Reading substitutions in a minibinder against methylmalonyl-CoA mutase

Target, methylmalonyl-CoA mutase (possibly a single domain of it): MGEKKIKVLIAKPGLDGHDRGAKVVATALKEAGMEVIYTGRFKKPDEIVSLALKEKVDVIGLSILSGTHMYWSKEIMRKLREAGADIPVILGGIVLDDETPVLKEEIGIAEVFPPGSKLQDIVKRVEELAKR

Starting binder, 81 residues: NIEIVSEQMPFIENIVLENGWPPSDDDDDDGDQEEKHLAAAASGELGLTPEEVRLAKILIRLWFRLHRRYMKLYKEKKARQ

Co-folded model of the target and the binder:
């Protein structure tokens, strides 16, 4: 008898080449018992959203360390909204403190994880968001 | 300022991504990312014309220059907080 695992898509939109953090997060989520799909680098919003819908993921995690996170977050949220999808999105990267309220309150990112965030906190938050 | 740079970078990113210029993601080393992007565009595997290669190199070099400027401004802003 199989238990349904939380399914997470970890994605890197744009030209951000910094993939070590995304891979470490993916491993931590897998070790917590989740099913993780990592897109690799250099993805477009359509590719990310289409895969998330096809795979019926519970949470999308964006990893963006190139400074373009405000733009790509808006595009991902817009495309999810256009598809009628209610998948929570978390964002990890070099987010400035004054950007966090805009991301959460205006763009609709469910949680932001700046540099130095603990893997345990990311795992816990994903578990919380998946049950909503 | 940092907001202007961060708004300019996605314009270039959209062009690069829509044209399929980025290198394959199966190259996982810590090498120079700018050089990897330039080499992929010039490799012949994409079938680009000489003019397309020149444009791709210009845009890739510009993106990486903006990225380095973004990181400088980001570090300066963090240091003041």
């Amino acid at each position: 008898m199989g238990e349904k695992k939380i399914k997470v898509l970890i994605a890197k939109p744009g030209l951000d080449g910094h993939d070590r953090g995304a891979k470490v997060v993916a491993t931590a989520l897998k070790e917590a018992g989740m099913e993780v799909i990592y897109t690799g680098r250099f993805k477009k919003p359509d590719e990310i959203v289409s895969l998330a819908l096809k795979e019926k993921v519970d949470v999308i995690g964006l990893s963006i360390l190139s400074g373009t996170h405000m733009y790509w977050s808006k595009e991902i949220m817009r495309k999810l909204r256009e598809a009628g999808a209610d998948i929570p999105v978390i964002l990890g990267g070099i987010v400035l403190d004054d950007e966090t309220p805009v991301l959460k309150e205006e763009i609709g990112i469910a949680e932001v994880f700046p540099p130095g965030s603990k893997l345990q906190d990311i795992v816990k938050r994903v578990e919380e968001l998946a049950k909503r | 300022n940092i907001e202007i740079v961060s708004e300019q970078m996605p314009f270039i990113e959209n062009i690069v991504l829509e044209n399929g210029w980025p290198p394959s993601d199966d190259d996982d080393d810590d090498g120079d990312q700018e050089e990897k992007h330039l080499a992929a565009a010039a490799s012949g595997e994409l079938g680009l014309t000489p003019e397309e290669v020149r444009l791709a190199k210009i845009l890739i070099r510009l993106w990486f220059r903006l990225h380095r400027r973004y990181m400088k401004l980001y570090k300066e802003k963090k240091a003041r907080q």

The site consists largely of target loops, which present hydrophobic Leu15, Phe42, Ile94 and Leu96, charged Arg41 and Lys44, and the small residues from Ser66 to Thr68. Adjoining target helices add Asp19, Arg20, Tyr71 and Trp72. The binder meets this surface with three helices and an acidic loop between the first two.

All structures here are computed, and every verdict on binding comes from a prediction rather than a measurement. Each mutant is made from, and compared with, the reference: the best design so far, initially the starting binder. Residues belong to the binder unless marked as the target's.

What does Asp28Glu+Tyr70Phe do? Loop residue Asp28 lies near the like-charged target Asp19, and Tyr70, in helix 3, rests against target Gly67 and Ile94.

Prediction: The pair is severely damaging. Glu28 has no stable partner, while Phe70 keeps both contacts and adds target Ser66. The missing hydroxyl or the longer acid could be responsible, but the contacts do not explain so large a loss.

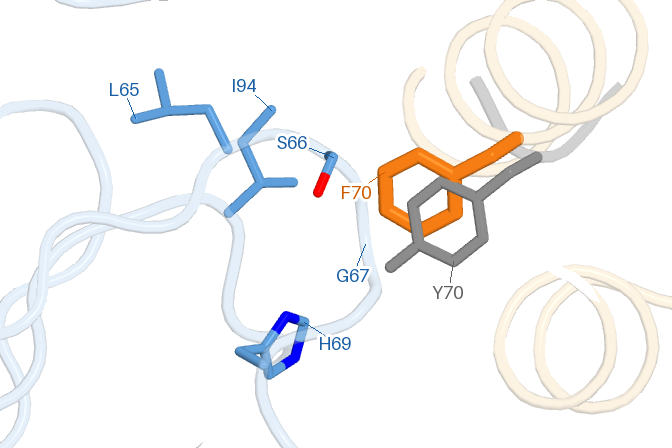
Tyr70Phe near target Ser66, Gly67 and Ile94, with the old side chain gray, the new one orange and target residues blue. Dashes in these pictures mark polar contacts in a single prediction; a bond that most other predictions lack is treated as absent in the text.

How does Asp28Gly+Ala41Val fare? Asp28 again starts near target Asp19, while Ala41, in helix 2, has no lasting contact with the target.

Prediction: This mutant is advantageous and becomes the reference. The Gly28 backbone hydrogen-bonds to target Arg41, and Asp29 now engages target Asp19 and Arg20. Removing a charge and adding flexibility may let the loop settle, though Val41, still out of contact, could contribute indirectly.

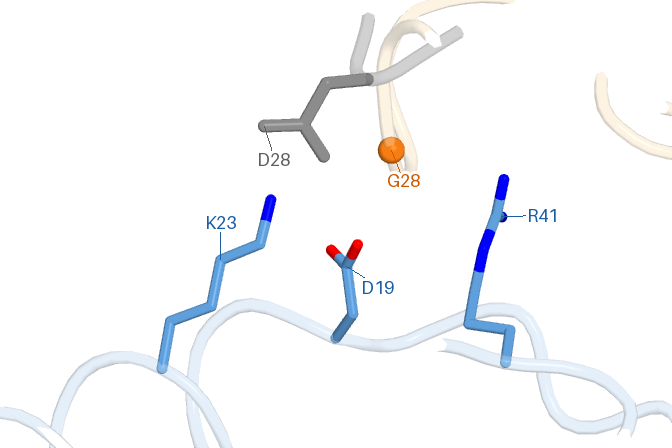
Asp28Gly with target Asp19, Lys23 and Arg41.

What follows from Glu18Asn+His37Leu? Glu18, in helix 1, forms a salt bridge with target Lys44, and His37, in helix 2, leans on target Phe42.

Prediction: Together they are damaging. Asn18 only grazes the lysine. Leu37 still meets the phenylalanine, but Pro23 loses it, and the Gly28 hydrogen bond disappears. Leucine may support the neighboring loop less well than histidine, although the two substitutions cannot be separated.

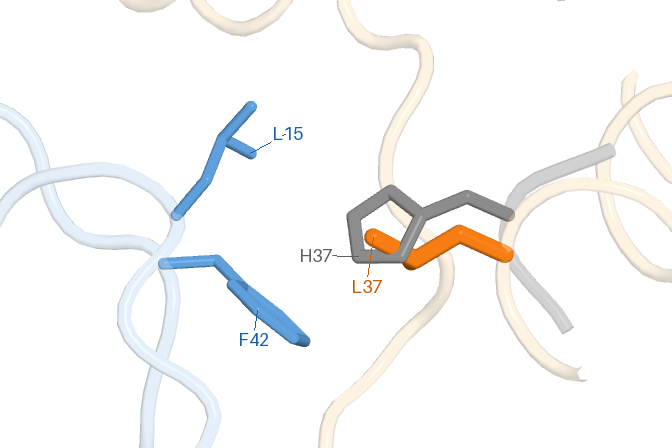
His37Leu with target Leu15 and Phe42.

What about Asp26Leu+Glu52Gln? Neither Asp26, in the loop, nor Glu52, in helix 3, touches the target consistently.

Prediction: Heavy damage results. Leu26 reaches target Phe42 and bonds through its backbone to target Arg41, while Gln52 stays out of contact. Meanwhile, Pro23 leaves target Phe42 and Glu13 loses a hydrogen bond to target Thr68. The new contacts may come at the price of a rearranged loop.

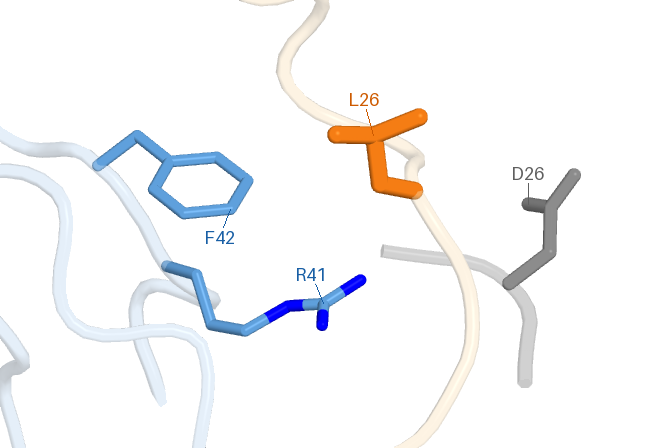
Asp26Leu with target Arg41 and Phe42, the old binder overlaid on the new pose.

Where does Asn14Arg+Leu17Tyr lead? Both sit in helix 1, where Asn14 hydrogen-bonds to target Tyr71 and Leu17 nestles among target Gly14, Leu15, Phe42, Lys44 and Trp72.

Prediction: The combination is severely damaging, and the binder cannot be placed reliably on the target. There are no trustworthy new contacts to read. Tyrosine may fit the leucine's niche poorly, or arginine may be unwelcome near target Lys44.

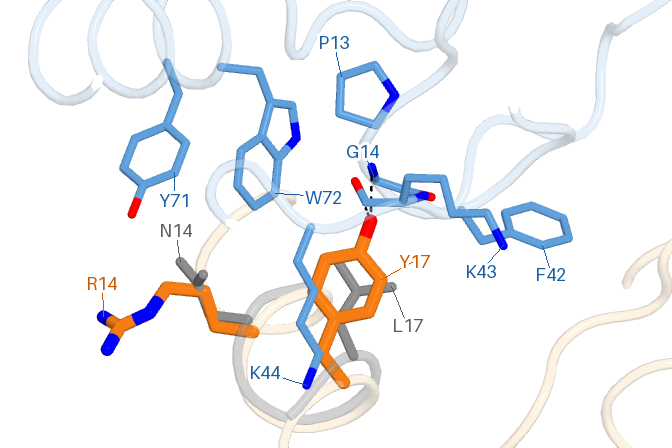
Leu17Tyr and Asn14Arg with target Gly14, Phe42, Lys44, Tyr71 and Trp72.

What is the effect of Val16Ala+Asp29Trp? Val16, in helix 1, touches target Leu15. Loop residue Asp29 makes a salt bridge with target Arg20 and a backbone hydrogen bond to target Asp19, despite their shared charge.

Prediction: Both together are tolerated, with no clear gain, so the reference stays. Ala16 still reaches the leucine. Trp29 lies against target Arg41 and Phe42 and bonds to the arginine through its backbone, perhaps offsetting the lost polar contacts, which include the Glu18 salt bridge.

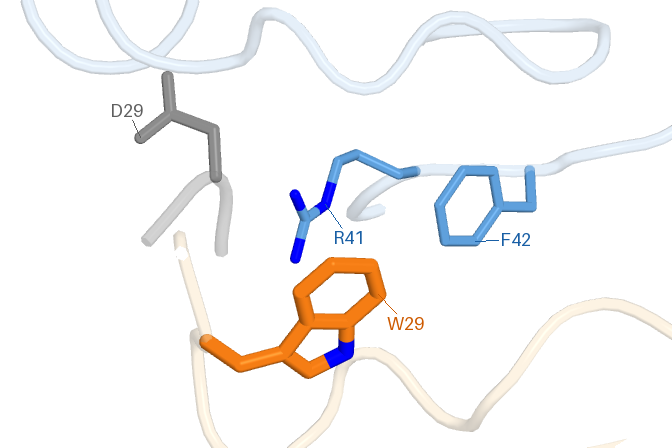
Asp29Trp with target Arg41 and Phe42, the old binder overlaid on the new pose.

How does Pro10Ala+His67Gln compare? Pro10, in helix 1, contacts target Thr68 and Tyr71, and His67, in helix 3, sits against target Ser66.

Prediction: The pair proves advantageous and is carried forward in the new reference. Gln67 keeps its contact with the serine and adds a hydrogen bond to its backbone. Ala10 retains only the tyrosine, but Ser6 gains a hydrogen bond to the backbone of target Gly67. Glutamine's reach and a more regular helix without proline could both help.

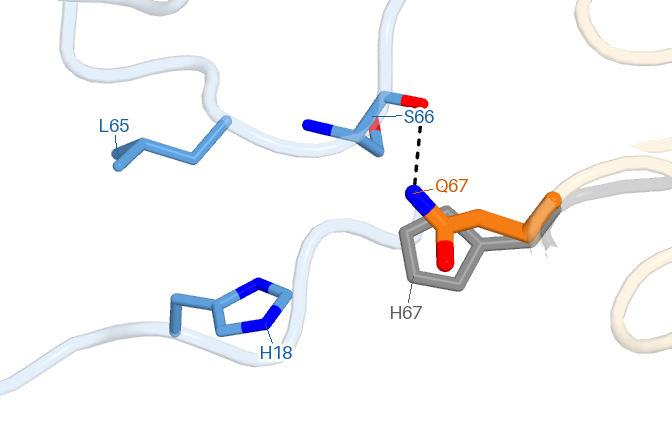
His67Gln with target His18, Leu65 and Ser66.

What happens with Leu17Lys+Trp63Ile? Leu17 occupies its niche between target Leu15, Phe42 and Trp72, while Trp63, in helix 3, spans target Leu15 and Ser66.

Prediction: This mutant is strongly damaging. Lys17 hydrogen-bonds to the backbone of target Phe42 and touches target Lys44, but gives up the rest of the niche. Ile63 reaches only the leucine, and Glu13 loses its hold on target Thr68. Reduced hydrophobic coverage is a likely cause.

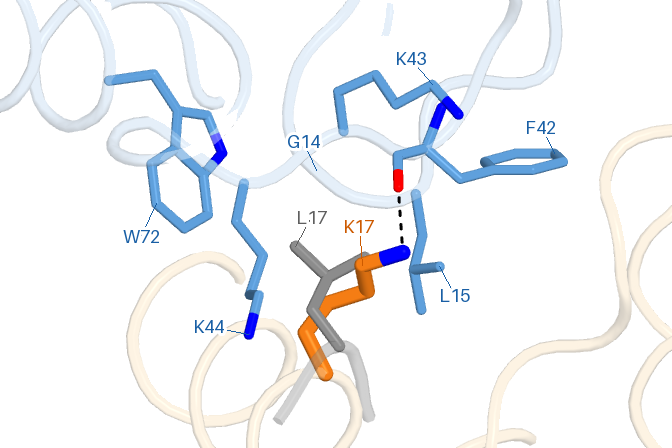
Leu17Lys with target Gly14, Leu15, Phe42, Lys44 and Trp72.

What comes of Gln67Met+Met71His, both in helix 3? Gln67 hydrogen-bonds to the backbone of target Ser66, and Met71 lies against target Ile94.

Prediction: The exchange is tolerated, leaving the reference in place. Met67 touches target His18 and Ser66, while His71 hydrogen-bonds to the backbone of target Leu65. The positions seem to trade polar and nonpolar roles, which may explain the even result.

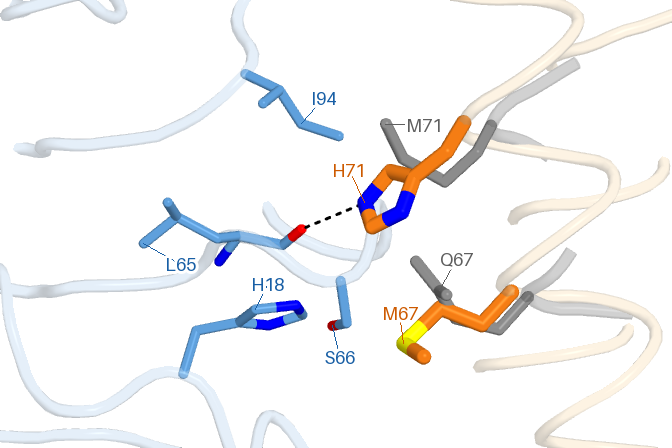
Gln67Met and Met71His with target His18, Leu65, Ser66 and Ile94.

How does the binder respond to Asp25Glu+Tyr74Leu? Loop residue Asp25 holds target Arg41 by a salt bridge and a hydrogen bond to its backbone. Tyr74, in helix 3, covers target Ile94 and Leu96.

Prediction: The damage is large. Glu25 drops out of contact, although Asp26 takes over the salt bridge, and Leu74 reaches only target Leu96. Charge alone may not suffice at position 25, and leucine may be too small to replace the ring at 74.

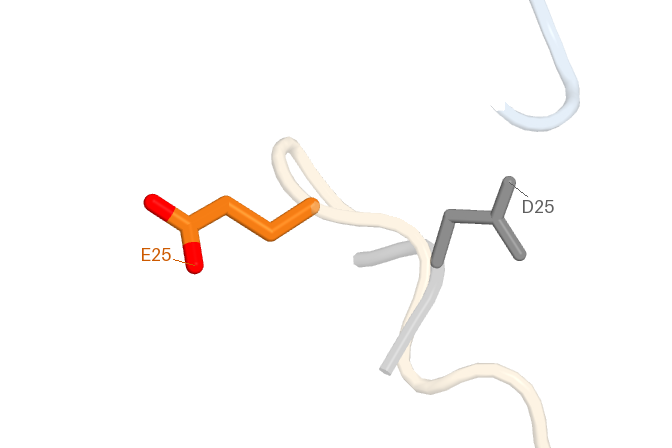
Asp25Glu, with the old binder overlaid on the new pose and no target residue near enough to draw.

What does Asn14Val+Glu18Asp bring? Asn14 touches and hydrogen-bonds to target Tyr71, while Glu18, in this reference, only brushes target Lys44.

Prediction: Little changes; the mutant is tolerated but not adopted. Val14 lies against target Tyr71 and Trp72, and Asp18 remains marginal. Nonpolar contact with the two rings apparently can stand in for the hydrogen bond.

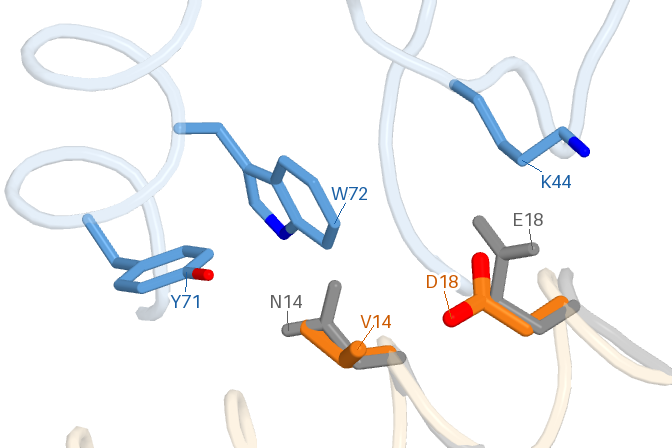
Asn14Val and Glu18Asp with target Lys44, Tyr71 and Trp72.

How does Ala10Val+His37Tyr turn out? Ala10 touches target Tyr71, and His37 touches target Phe42.

Prediction: These substitutions are damaging. Val10 adds target Thr68, and Tyr37 adds hydrogen bonds to the backbone of target Leu15 and Gly17. However, Leu17 slips from target Leu15 and Asp25 lies less closely against target Arg41. The larger side chains may nudge established contacts apart.

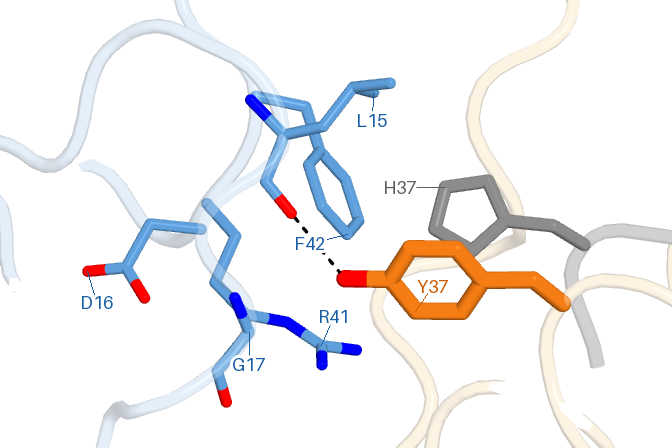
His37Tyr with target Leu15, Gly17, Arg41 and Phe42.

What about Tyr70Ile+Gln81Lys? Tyr70 bridges target Gly67 and Ile94, and the terminal Gln81 hydrogen-bonds to the side chain and backbone of target Asp97.

Prediction: The pair is badly damaging. Ile70 keeps only the glycine, Gln67 loses its hydrogen bond, and Lys81 finds no partner despite its complementary charge. Since the Phe70 mutant also suffers, this position may need both tyrosine's ring and its hydroxyl, though neither replacement is tested alone.

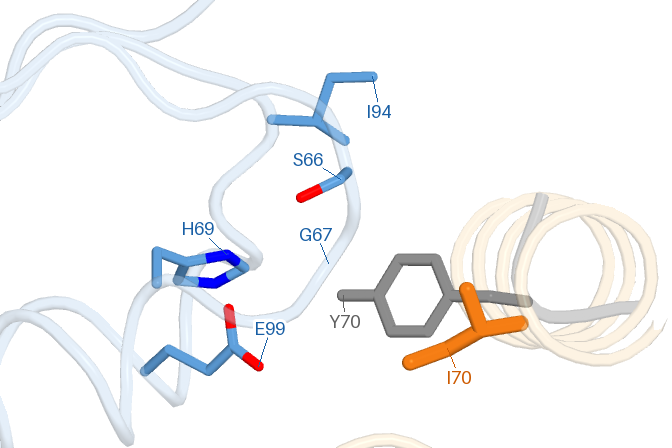
Tyr70Ile with target Ser66, Gly67, His69, Ile94 and Glu99.

What is the result of Leu17Phe+Gln67Ala? Leu17 sits in its largely hydrophobic niche, and Gln67 bonds to the backbone of target Ser66.

Prediction: A steep decline marks this mutant as damaging. Phe17 gains target Lys43 but loses target Leu15, and Ala67 no longer reaches the target. As with tyrosine, a ring may be the wrong shape at 17, while alanine probably leaves a gap at 67.

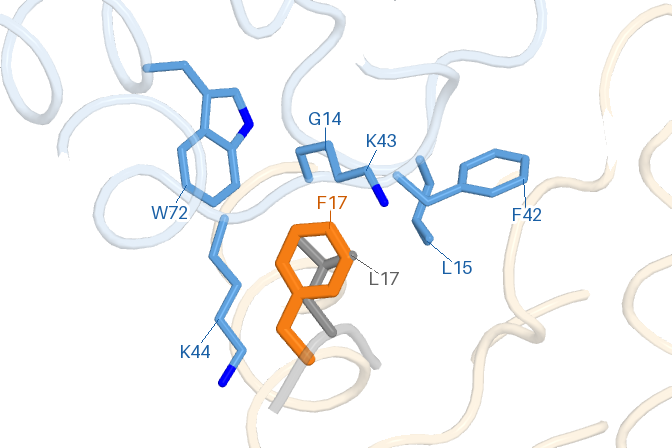
Leu17Phe with target Leu15, Phe42, Lys43, Lys44 and Trp72.

What does Glu18Pro+Asp25Val do? Glu18 is at the fringe of target Lys44, whereas Asp25 grips target Arg41 while lying near the like-charged target Asp19.

Prediction: It is severely damaging. Pro18 stays peripheral, Val25 scarcely meets the arginine, and Pro23 loses target Phe42. Together with the Glu25 mutant, this suggests that aspartate's length and charge both matter, though proline may also distort the end of helix 1.

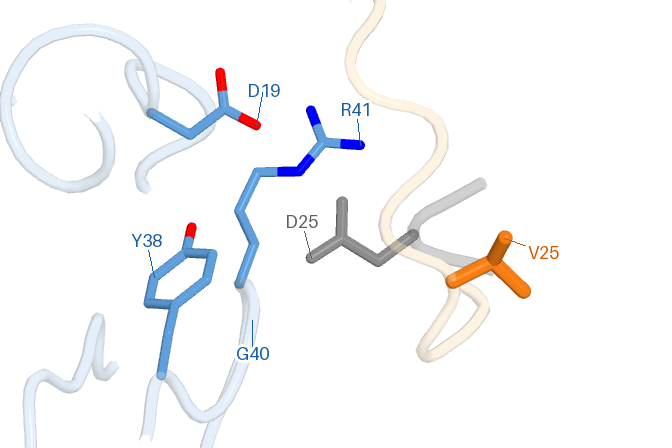
Asp25Val with target Asp19, Tyr38, Gly40 and Arg41.

How does Pro23Trp+Trp63Glu fare? Loop residue Pro23 rests on target Phe42, and Trp63 covers target Leu15 and Ser66.

Prediction: The mutant is profoundly damaging, and modelling yields no dependable arrangement of the complex. Glutamate, like isoleucine, probably cannot replace tryptophan's broad nonpolar face. Swapping a rigid proline for a bulky ring could also upset the loop.

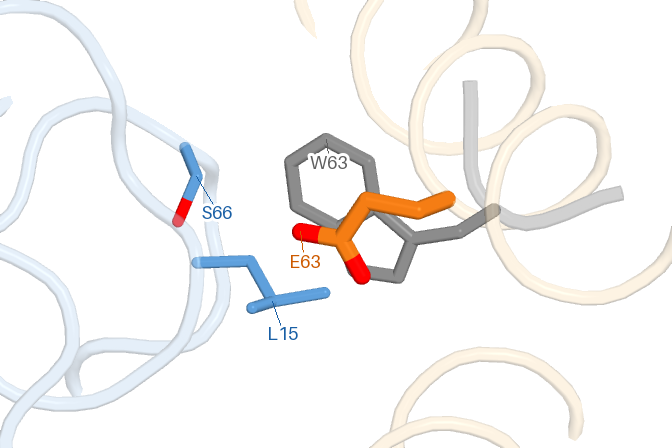
Trp63Glu with target Leu15 and Ser66, the mutant overlaid on the earlier design's pose.

What follows from Met71Phe+Gln81Tyr? Met71 contacts target Ile94, and Gln81 hydrogen-bonds to target Asp97.

Prediction: The outcome is plainly damaging. Phe71 keeps the isoleucine contact, but Tyr81 disengages, as Lys81 does, and Asp30 loses a salt bridge to target Arg20. Losing the glutamine's hydrogen bonds is a plausible cause, though the larger residue at 71 may share in it.

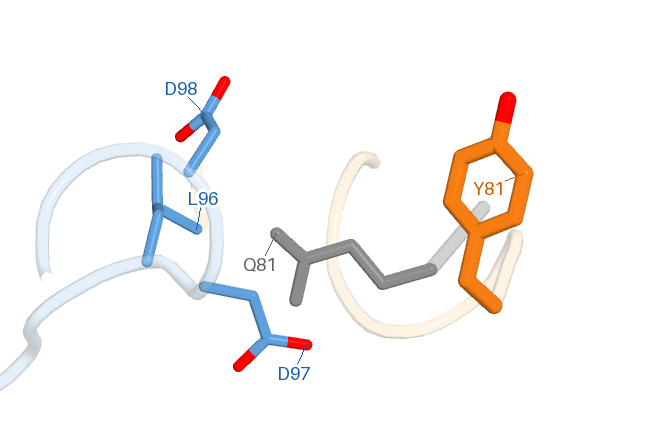
Gln81Tyr with target Leu96, Asp97 and Asp98.

Where does Glu13Asn+Glu18Tyr lead? Glu13, in helix 1, touches target Gly14 and hydrogen-bonds to target Thr68, Trp72 and the backbone of target Leu15. Glu18 just skims target Lys44.

Prediction: These two are highly damaging. Asn13 still touches the leucine and tryptophan but makes none of the hydrogen bonds, and Tyr18 settles against the lysine. The shorter, neutral asparagine probably cannot link the donors that glutamate reaches.

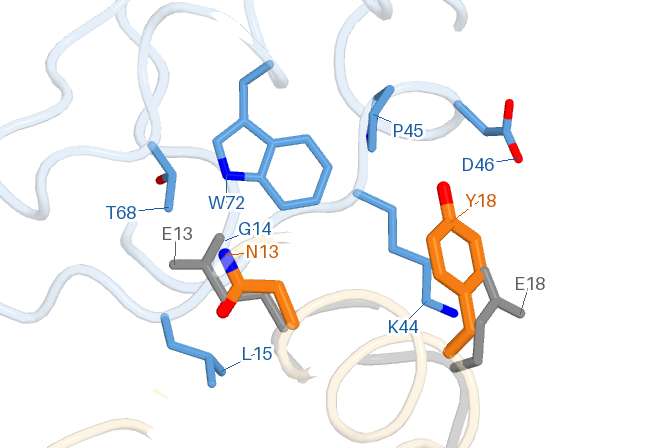
Glu13Asn and Glu18Tyr with target Gly14, Leu15, Lys44, Thr68 and Trp72.

Which design is best overall? It is the reference carrying Pro10Ala+Asp28Gly+Ala41Val+His67Gln, predicted to bind far better than the starting binder, with a confidently modelled interface.

Its sequence: NIEIVSEQMAFIENIVLENGWPPSDDDGDDGDQEEKHLAAVASGELGLTPEEVRLAKILIRLWFRLQRRYMKLYKEKKARQ

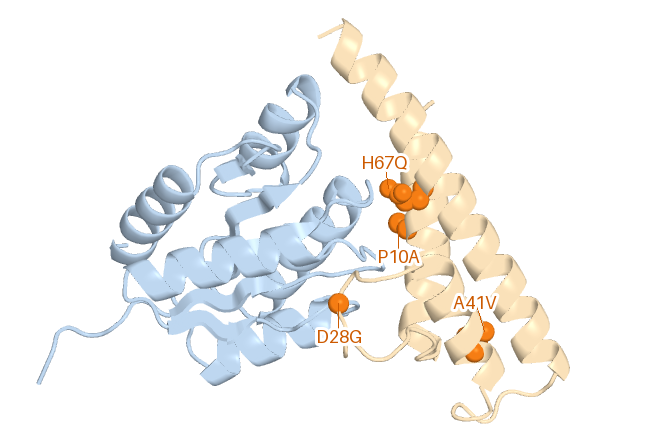
The final complex, with the target pale blue, the binder pale orange and the side chains that differ from the start as orange spheres.

What does this target want from a binder? Because the substitutions come in pairs, preferences at single positions remain inferences. In helix 1, the predictions favor glutamate at 13 for hydrogen bonding and leucine at 17 for the niche between target Leu15, Phe42 and Trp72. In the loop, they favor Pro23 against target Phe42, Asp25 against target Arg41 and glycine at 28, with His37 supporting from helix 2.

In helix 3, they favor the broad aromatics Trp63, Tyr70 and Tyr74 along target Leu15, Gly67, Ile94 and Leu96. Position 67 needs enough reach to meet target Ser66, as glutamine has, and a terminal glutamine suits target Asp97. Alanine serves well at 10, and positions 14, 16, 18, 29 and 71 allow some variation.

The predictions argue against rings or charge at 17, shortening Glu13, replacing Asp25 and shrinking the helix 3 aromatics. They also discourage extra bulk that gains new contacts while displacing established ones.